# Refining a minibinder against a DUF1805 domain-containing protein

The binder covers a largely nonpolar surface of a DUF1805 domain-containing protein, formed by strands and a helix and bordered by loops with exposed backbone groups. The binder itself is a 65-residue, four-helix miniprotein. All structures and binding outcomes here are computed predictions, with no measured affinities behind them.

Target sequence: MAQVEVEINGKKEQGFEIPLPTAPLVGVYSSNGFVMCGYLNLSAAEKLGVSAAMVKGVKTVDDLLKASIQGMTKKAEEKGVKIGMTGKEALSLLS

Starting binder: SMEEAMALAKQIQEVMASASKEDQKKFEYQHDSEDADQDEYDKLVASDPLHELFISLIFQFIAAL

A model of the two together, with the target as the first chain:
């Protein structure tokens, strides 16, 4: 696992990249939610009541920050996360 | 703890590495497809105990961070 530090709204948050034989598992988390690659099961996240959003086709944390949100839980939507915003914009709302 | 998260990350890697190529494609379904259907994806997961384990380990990993 690689840990990647990112800056969101002047605050340092932590990203992760887990190498797999397939597409890597990539995400960035904060105290109020997280954004993750397409391995995230949104139905399970919703049942757990977490604030989460998903992007697709990413291989690095940098890709994730630039990628477009394709889905989110209700709790993330309540914080202003919307389909089509960037992962960085979504993380700023979850920070 | 970070120690726990690193151990879970290894378990995620081992589950994917031990899966057949067919199963690996199923686990990537949502990642690789623009048109992925959430209901279809959930049915694939529910029919496969290994896929359920993979998803569970991901949430355990996130919770350990």
């Amino acid at each position: 696992m690689a840990q990647v530090e990112v800056e969101i709204n002047g605050k340092k948050e932590q990203g992760f990249e887990i190498p797999l034989p397939t597409a890597p598992l990539v995400g960035v988390y904060s105290s109020n939610g997280f954004v993750m690659c397409g391995y995230l099961n949104l139905s399970a996240a919703e049942k757990l009541g977490v604030s989460a959003a998903m992007v697709k086709g990413v291989k690095t944390v940098d890709d994730l920050l630039k990628a477009s949100i394709q889905g989110m839980t209700k709790k993330a939507e309540e914080k202003g996360v919307k389909i089509g915003m960037t992962g960085k914009e979504a993380l700023s709302l979850l920070s | 703890s970070m120690e726990e998260a690193m151990a879970l990350a290894k378990q995620i890697q081992e589950v994917m590495a031990s899966a057949s190529k067919e199963d690996q494609k199923k686990f990537e379904y949502q990642h690789d497809s623009e048109d992925a259907d959430q209901d279809e994806y959930d049915k694939l997961v529910a029919s496969d105990p290994l896929h359920e384990l993979f998803i569970s380990l991901i949430f355990q990993f996130i919770a350990a961070l």

Each trial makes substitutions in the parent sequence, the best binder so far, which is replaced only when a variant outperforms it.

## Trial 1: E28I and L65P

Binder Glu28, in helix 2, touches target Thr22 and Tyr39 and hydrogen-bonds to the target's Ala23 backbone, while terminal Leu65 rests on target Phe16 and Tyr29. The pair is predicted to diminish binding. Ile28 keeps only Thr22, and Pro65 has no lasting contact, so either could be responsible.

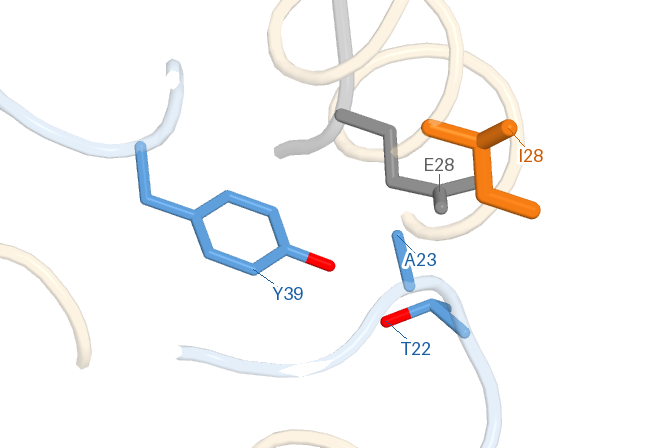
E28I near target Thr22, Ala23 and Tyr39, with the old side chain gray, the new orange and target residues blue. Throughout, dashed lines are the polar contacts of just the one model drawn; the description keeps to bonds found in a majority of the models.

## Trial 2: F61I

In helix 4, binder Phe61 lies against target Met1, Phe16 and Ile18. The isoleucine variant is expected to be a weaker binder. It only grazes Ile18, suggesting that the smaller, branched side chain cannot span this nonpolar patch.

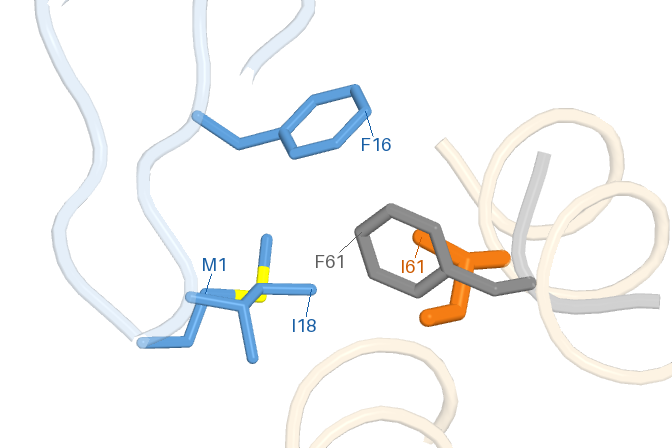
F61I beside target Met1, Phe16 and Ile18.

## Trial 3: E4R and L53K

Neither Glu4 in binder helix 1 nor Leu53 in helix 4 consistently touches the target. Together, the substitutions are predicted to boost binding greatly, and both enter the parent sequence.

Neither new residue makes steady contact either. Elsewhere, binder Ile12 gains target Leu25, and binder Tyr41 meets target Tyr39 and hydrogen-bonds to its backbone. Reducing the binder's negative charge or shifting its helices might help, but direct contacts do not explain the gain.

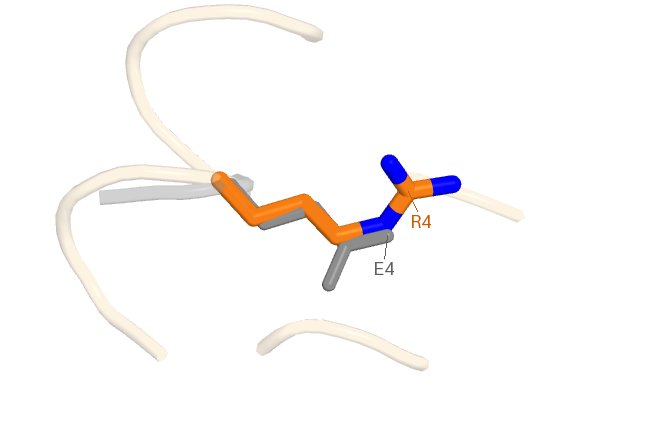
E4R, with no target residue close enough to draw.

## Trial 4: Q13L and F59I

Binder Gln13, in helix 1, touches target Ile18 and Leu20 and hydrogen-bonds to the target's Pro19 backbone. Phe59, in helix 4, nestles among target Leu40, Ala44, Ala45 and Leu48. By the model, this variant is less likely to bind. Leu13 retains only Leu20 and Ile59 only Leu48, so both lost bonding and lost packing may contribute.

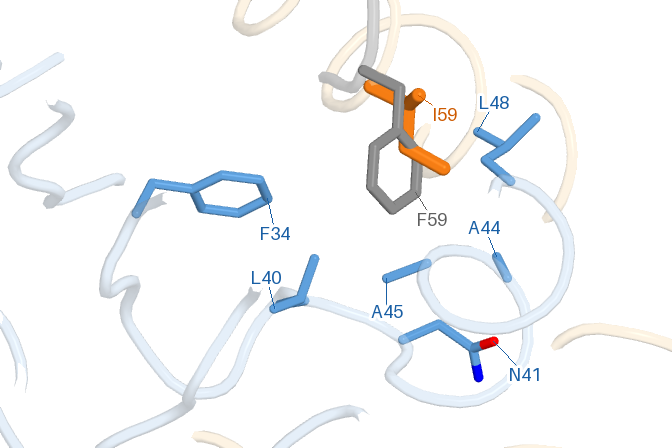
F59I among target Leu40, Ala44, Ala45 and Leu48.

## Trial 5: M6Y

Binder Met6, in helix 1, brushes target Met1. Predicted binding is essentially unchanged, and the parent sequence stays. Tyr6 sits more fully against Met1, but extra contact with a chain end apparently adds little.

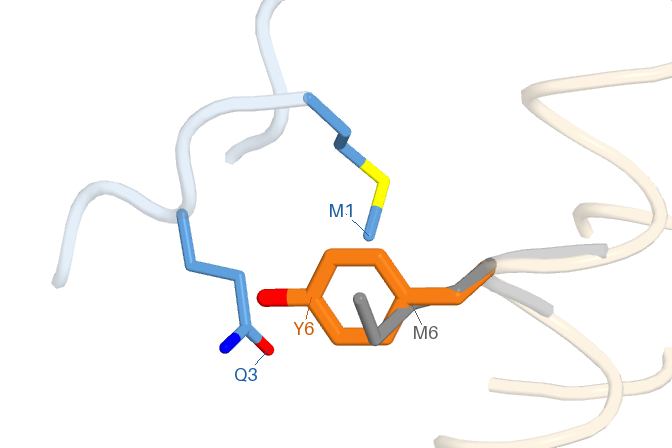
M6Y near target Met1 and Gln3.

## Trial 6: H31E

Binder His31, in helix 2, touches target Ala23 and Gly57 and hydrogen-bonds to the target backbone at Gly57 and Val58. Glutamate is predicted to diminish binding. It bonds to the backbone of target Gly38, Gly57 and Val58, yet binder Tyr41 loses target Tyr39 and binder Asp42 loses its bond to target Asn41. Those losses, or the cost of partly burying a carboxylate, may outweigh the gain.

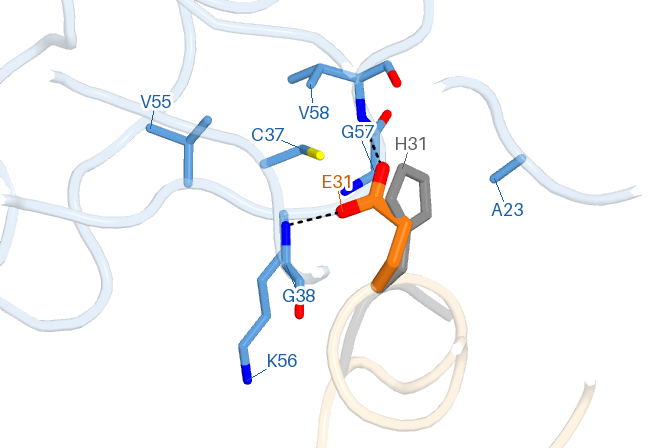
H31E beside target Gly38, Gly57 and Val58.

## Trial 7: H31R

Arginine now replaces the same histidine, beside target Ala23 and Gly57. The variant is about as likely to bind, by the model, and is not kept. Arg31 spreads over target Ala23, Pro24, Cys37, Gly38 and Tyr39, bonding to the Pro24 and Val58 backbones. These contacts may simply offset the loss of Gly57.

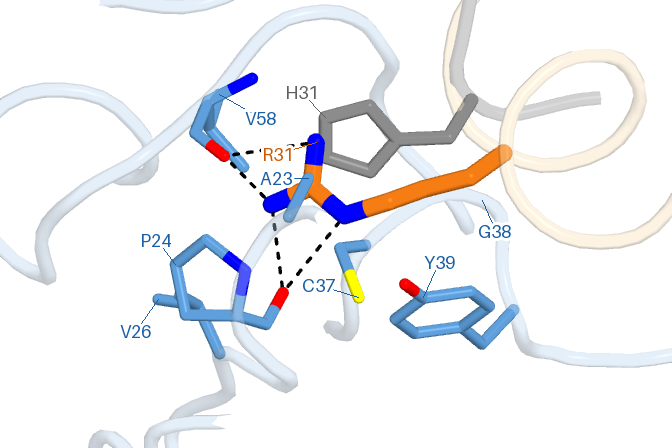
H31R near target Pro24, Tyr39 and Val58.

## Trial 8: S33Y

Ser33, in a binder loop, only skims target Lys56. A weaker binder is expected with tyrosine. The ring adds no firm contact, while binder Ile12 and Tyr41 lose target Leu25 and Tyr39, respectively, suggesting a shifted fit.

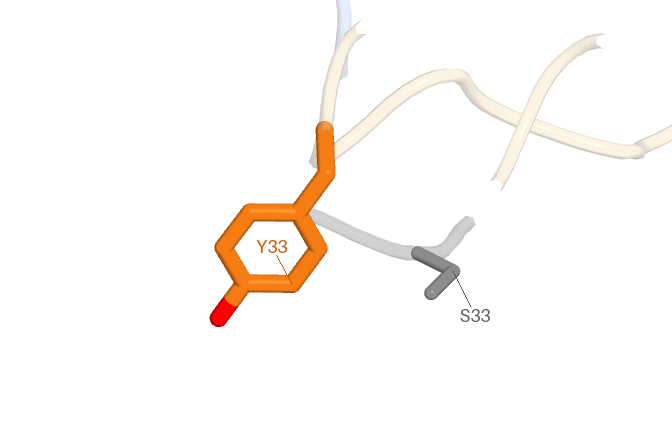
S33Y, with the old binder overlaid on the new pose and no target residue close enough to draw.

## Trial 9: Q24S and H31Q

In binder helix 2, Gln24 rests on target Thr22, and His31 holds the target backbone at Gly57 and Val58. The substitutions are predicted to diminish binding sharply. Ser24 loses contact, and Gln31 bonds instead to the backbone of target Pro24 and Gly38. Binder Met16 also leaves target Pro21, Thr22 and Tyr39, so the grip on these loops probably loosens.

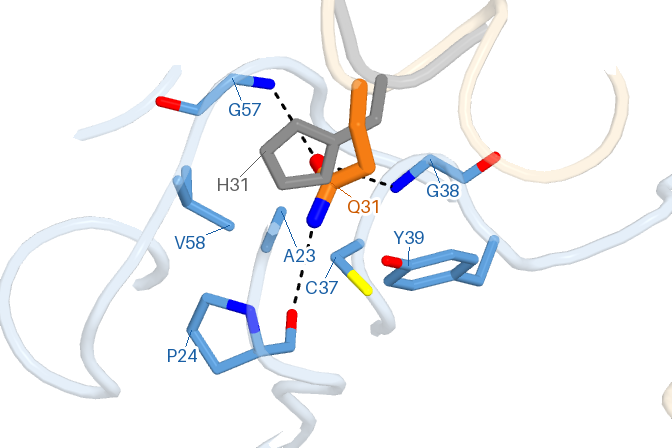
H31Q among target Pro24, Gly38, Gly57 and Val58.

## Trial 10: A36Y and F54W

Binder loop residue Ala36 grazes target Lys56, while Phe54 in helix 4 bridges target Leu20 and Tyr39. The model makes this variant less likely to bind. Tyr36 remains peripheral, Trp54 keeps only Tyr39, and binder His31 loses target Gly57. Added bulk at either site may unsettle the fit.

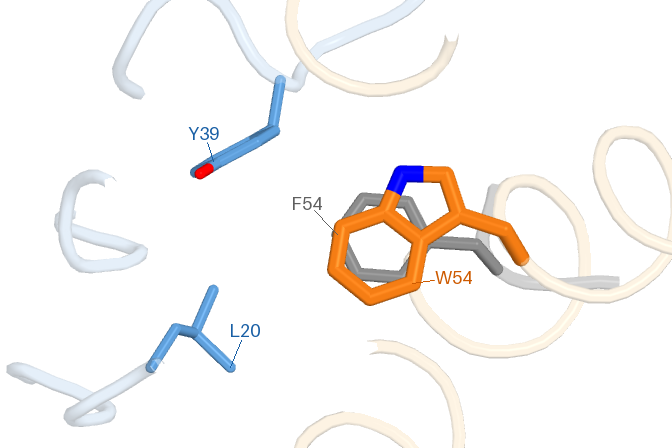
F54W beside target Leu20 and Tyr39.

## Trial 11: M2E

Binder Met2, at the start of helix 1, leans on target Gln3. Glutamate is expected to give a much weaker binder. It hardly reaches Gln3, and distant contacts disappear, including binder Phe54 with target Leu20. Lost packing or added negative charge may matter, though the small local change does not readily explain so large an effect.

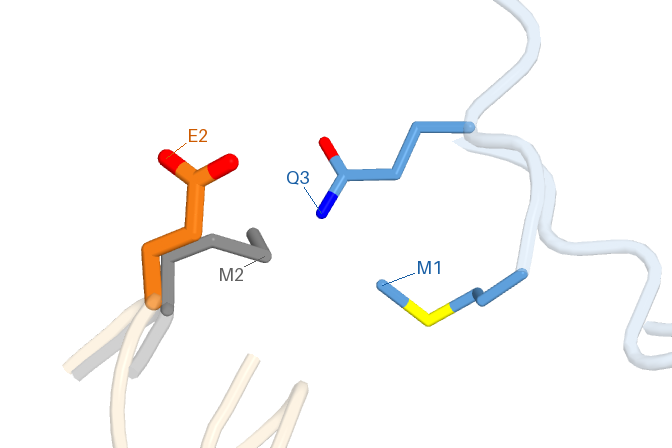
M2E near target Met1 and Gln3.

## Trial 12: H31Y and D42A

Binder His31 sits against target Ala23 and Gly57, while Asp42 in helix 3 hydrogen-bonds to target Asn41 and Ser43. This combination is predicted to diminish binding. Tyr31 keeps the histidine's contacts and adds others, but Ala42 loses both hydrogen bonds and packing thins elsewhere. The missing bonds or crowding by the larger ring could be the cause.

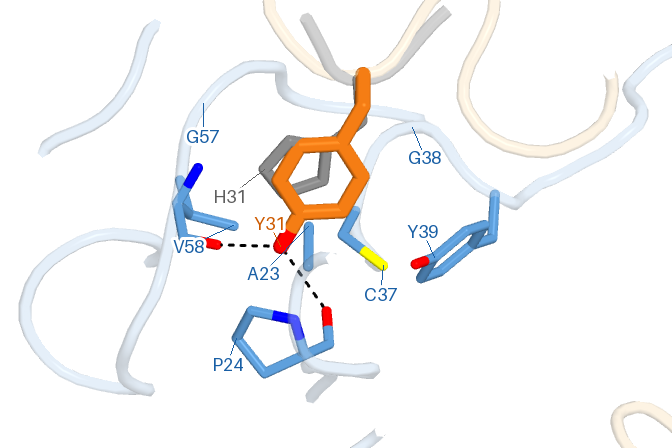
H31Y among target Ala23, Pro24, Tyr39 and Gly57.

## Trial 13: E28L and S33D

Binder Glu28 touches target Thr22 and Tyr39 and bonds to the Ala23 backbone, while Ser33 skims target Lys56. Binding is far less likely, by the model. Asp33 gains a backbone hydrogen bond to Lys56, and Leu28 keeps the packing but loses the Ala23 bond. Binder His31 also loses its bond to target Val58, suggesting a wider disturbance.

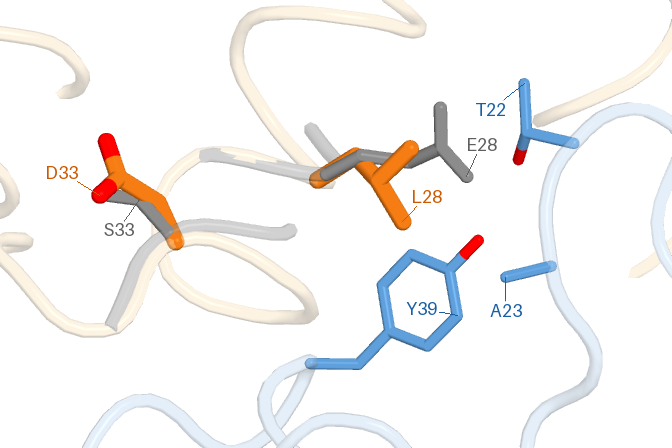
E28L and S33D, shown with target Thr22, Ala23 and Tyr39.

## Trial 14: A36W and F61E

Binder Ala36 lies just within reach of target Lys56, and Phe61 covers target Met1, Phe16 and Ile18. The result is expected to be a far weaker binder. Trp36 finds target Leu42 and Met54, but Glu61 retains only Ile18, and binder His31 loses its hold on target Gly57 and Val58. A charge on the nonpolar patch is plausibly costly, although tryptophan may contribute.

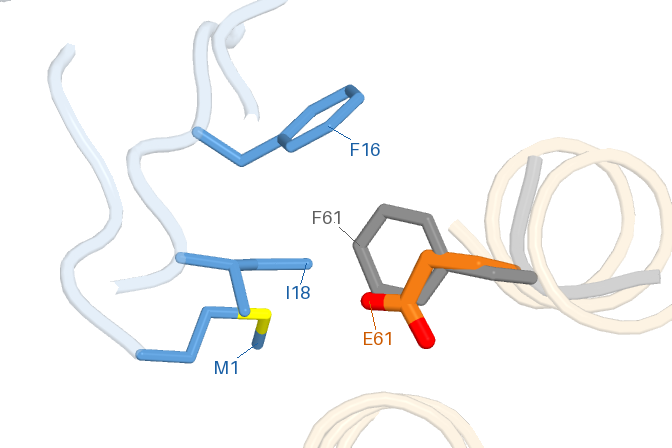
F61E beside target Met1, Phe16 and Ile18.

## Trial 15: E28V and A36G

These substitutions replace binder Glu28, which meets target Thr22, Ala23 and Tyr39, and Ala36, near target Lys56. They are predicted to diminish binding greatly. Val28 keeps the packing without the Ala23 bond, while Gly36 makes a backbone bond to Lys56. Glycine may make the binder loop too flexible.

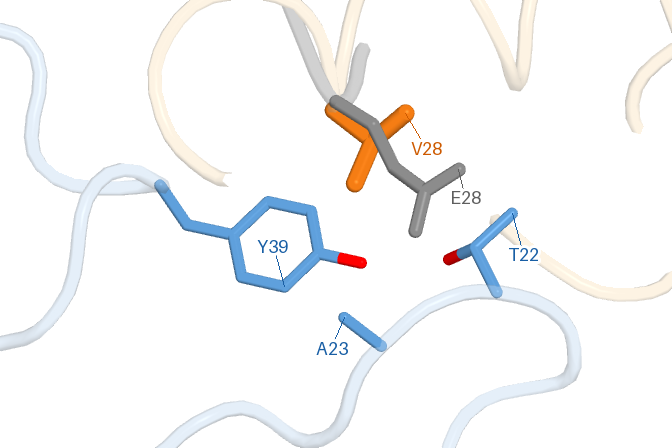
E28V in the double variant, near target Thr22, Ala23 and Tyr39.

## Trial 16: E28V

Here the only substitution is at binder Glu28, the partner of the target's Ala23 backbone. Predicted binding stays about level, so the parent sequence remains. Val28 still touches target Thr22 and Tyr39, and the Ala23 bond appears dispensable. This implicates A36G in the previous trial, alone or in combination with valine.

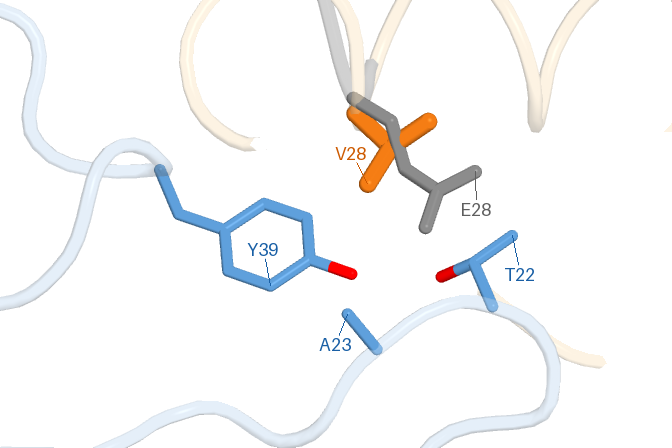
E28V alone, near target Thr22, Ala23 and Tyr39.

## Trial 17: D42S

Binder Asp42 hydrogen-bonds to target Asn41 and Ser43. Serine is predicted to boost binding and joins the parent sequence. It keeps the Asn41 bond, while binder His31 gains target Tyr39 and a bond to the target's Pro24 backbone. A neutral hydroxyl may preserve useful bonding while shedding water more easily than a carboxylate.

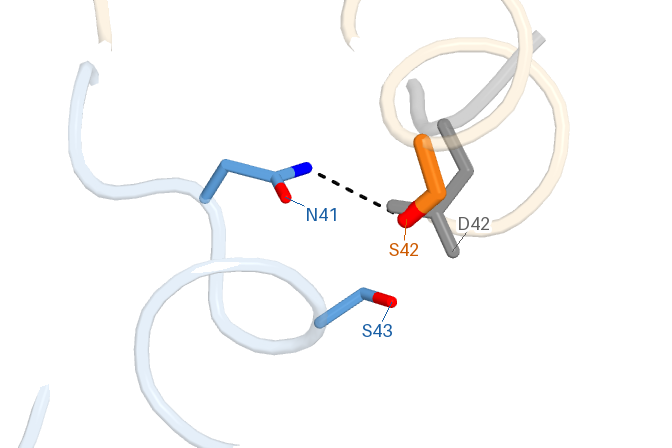
D42S beside target Asn41 and Ser43.

## The final design and what the target favors

The best design carries E4R, L53K and D42S, and is expected to be a much stronger binder than the start.

Final binder: SMERAMALAKQIQEVMASASKEDQKKFEYQHDSEDADQDEYSKLVASDPLHEKFISLIFQFIAAL

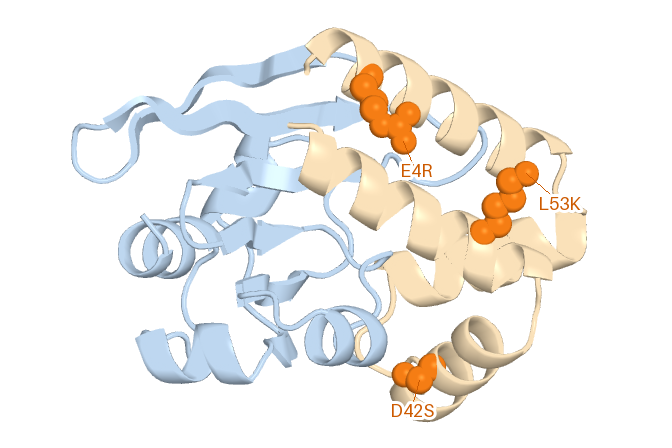
The final complex, with the target pale blue, the binder pale orange and the substituted side chains as orange spheres.

The predictions favor a nonpolar face on binder helix 4, built from Phe54, Ile58, Phe59, Phe61 and Ile62. The clearest case is the aromatic ring at 61, over target Met1, Phe16 and Ile18. In helix 1 they favor methionine over glutamate at 2, while Gln13 and Met16 cover the target from Ile18 to Thr22.

Against the target's loops, they favor histidine or arginine at binder position 31 for backbone hydrogen bonds, and a small, neutral hydroxyl at 42. Position 28 accepts glutamate or valine, and Arg4 and Lys53 are favored as a pair outside the interface.

They disfavor glutamate at binder positions 2 and 31 and tyrosine at 33. Smaller side chains at 24 and 59, tryptophan at 54 and replacements for Ala36 also deserve caution, although each was tried only alongside another substitution.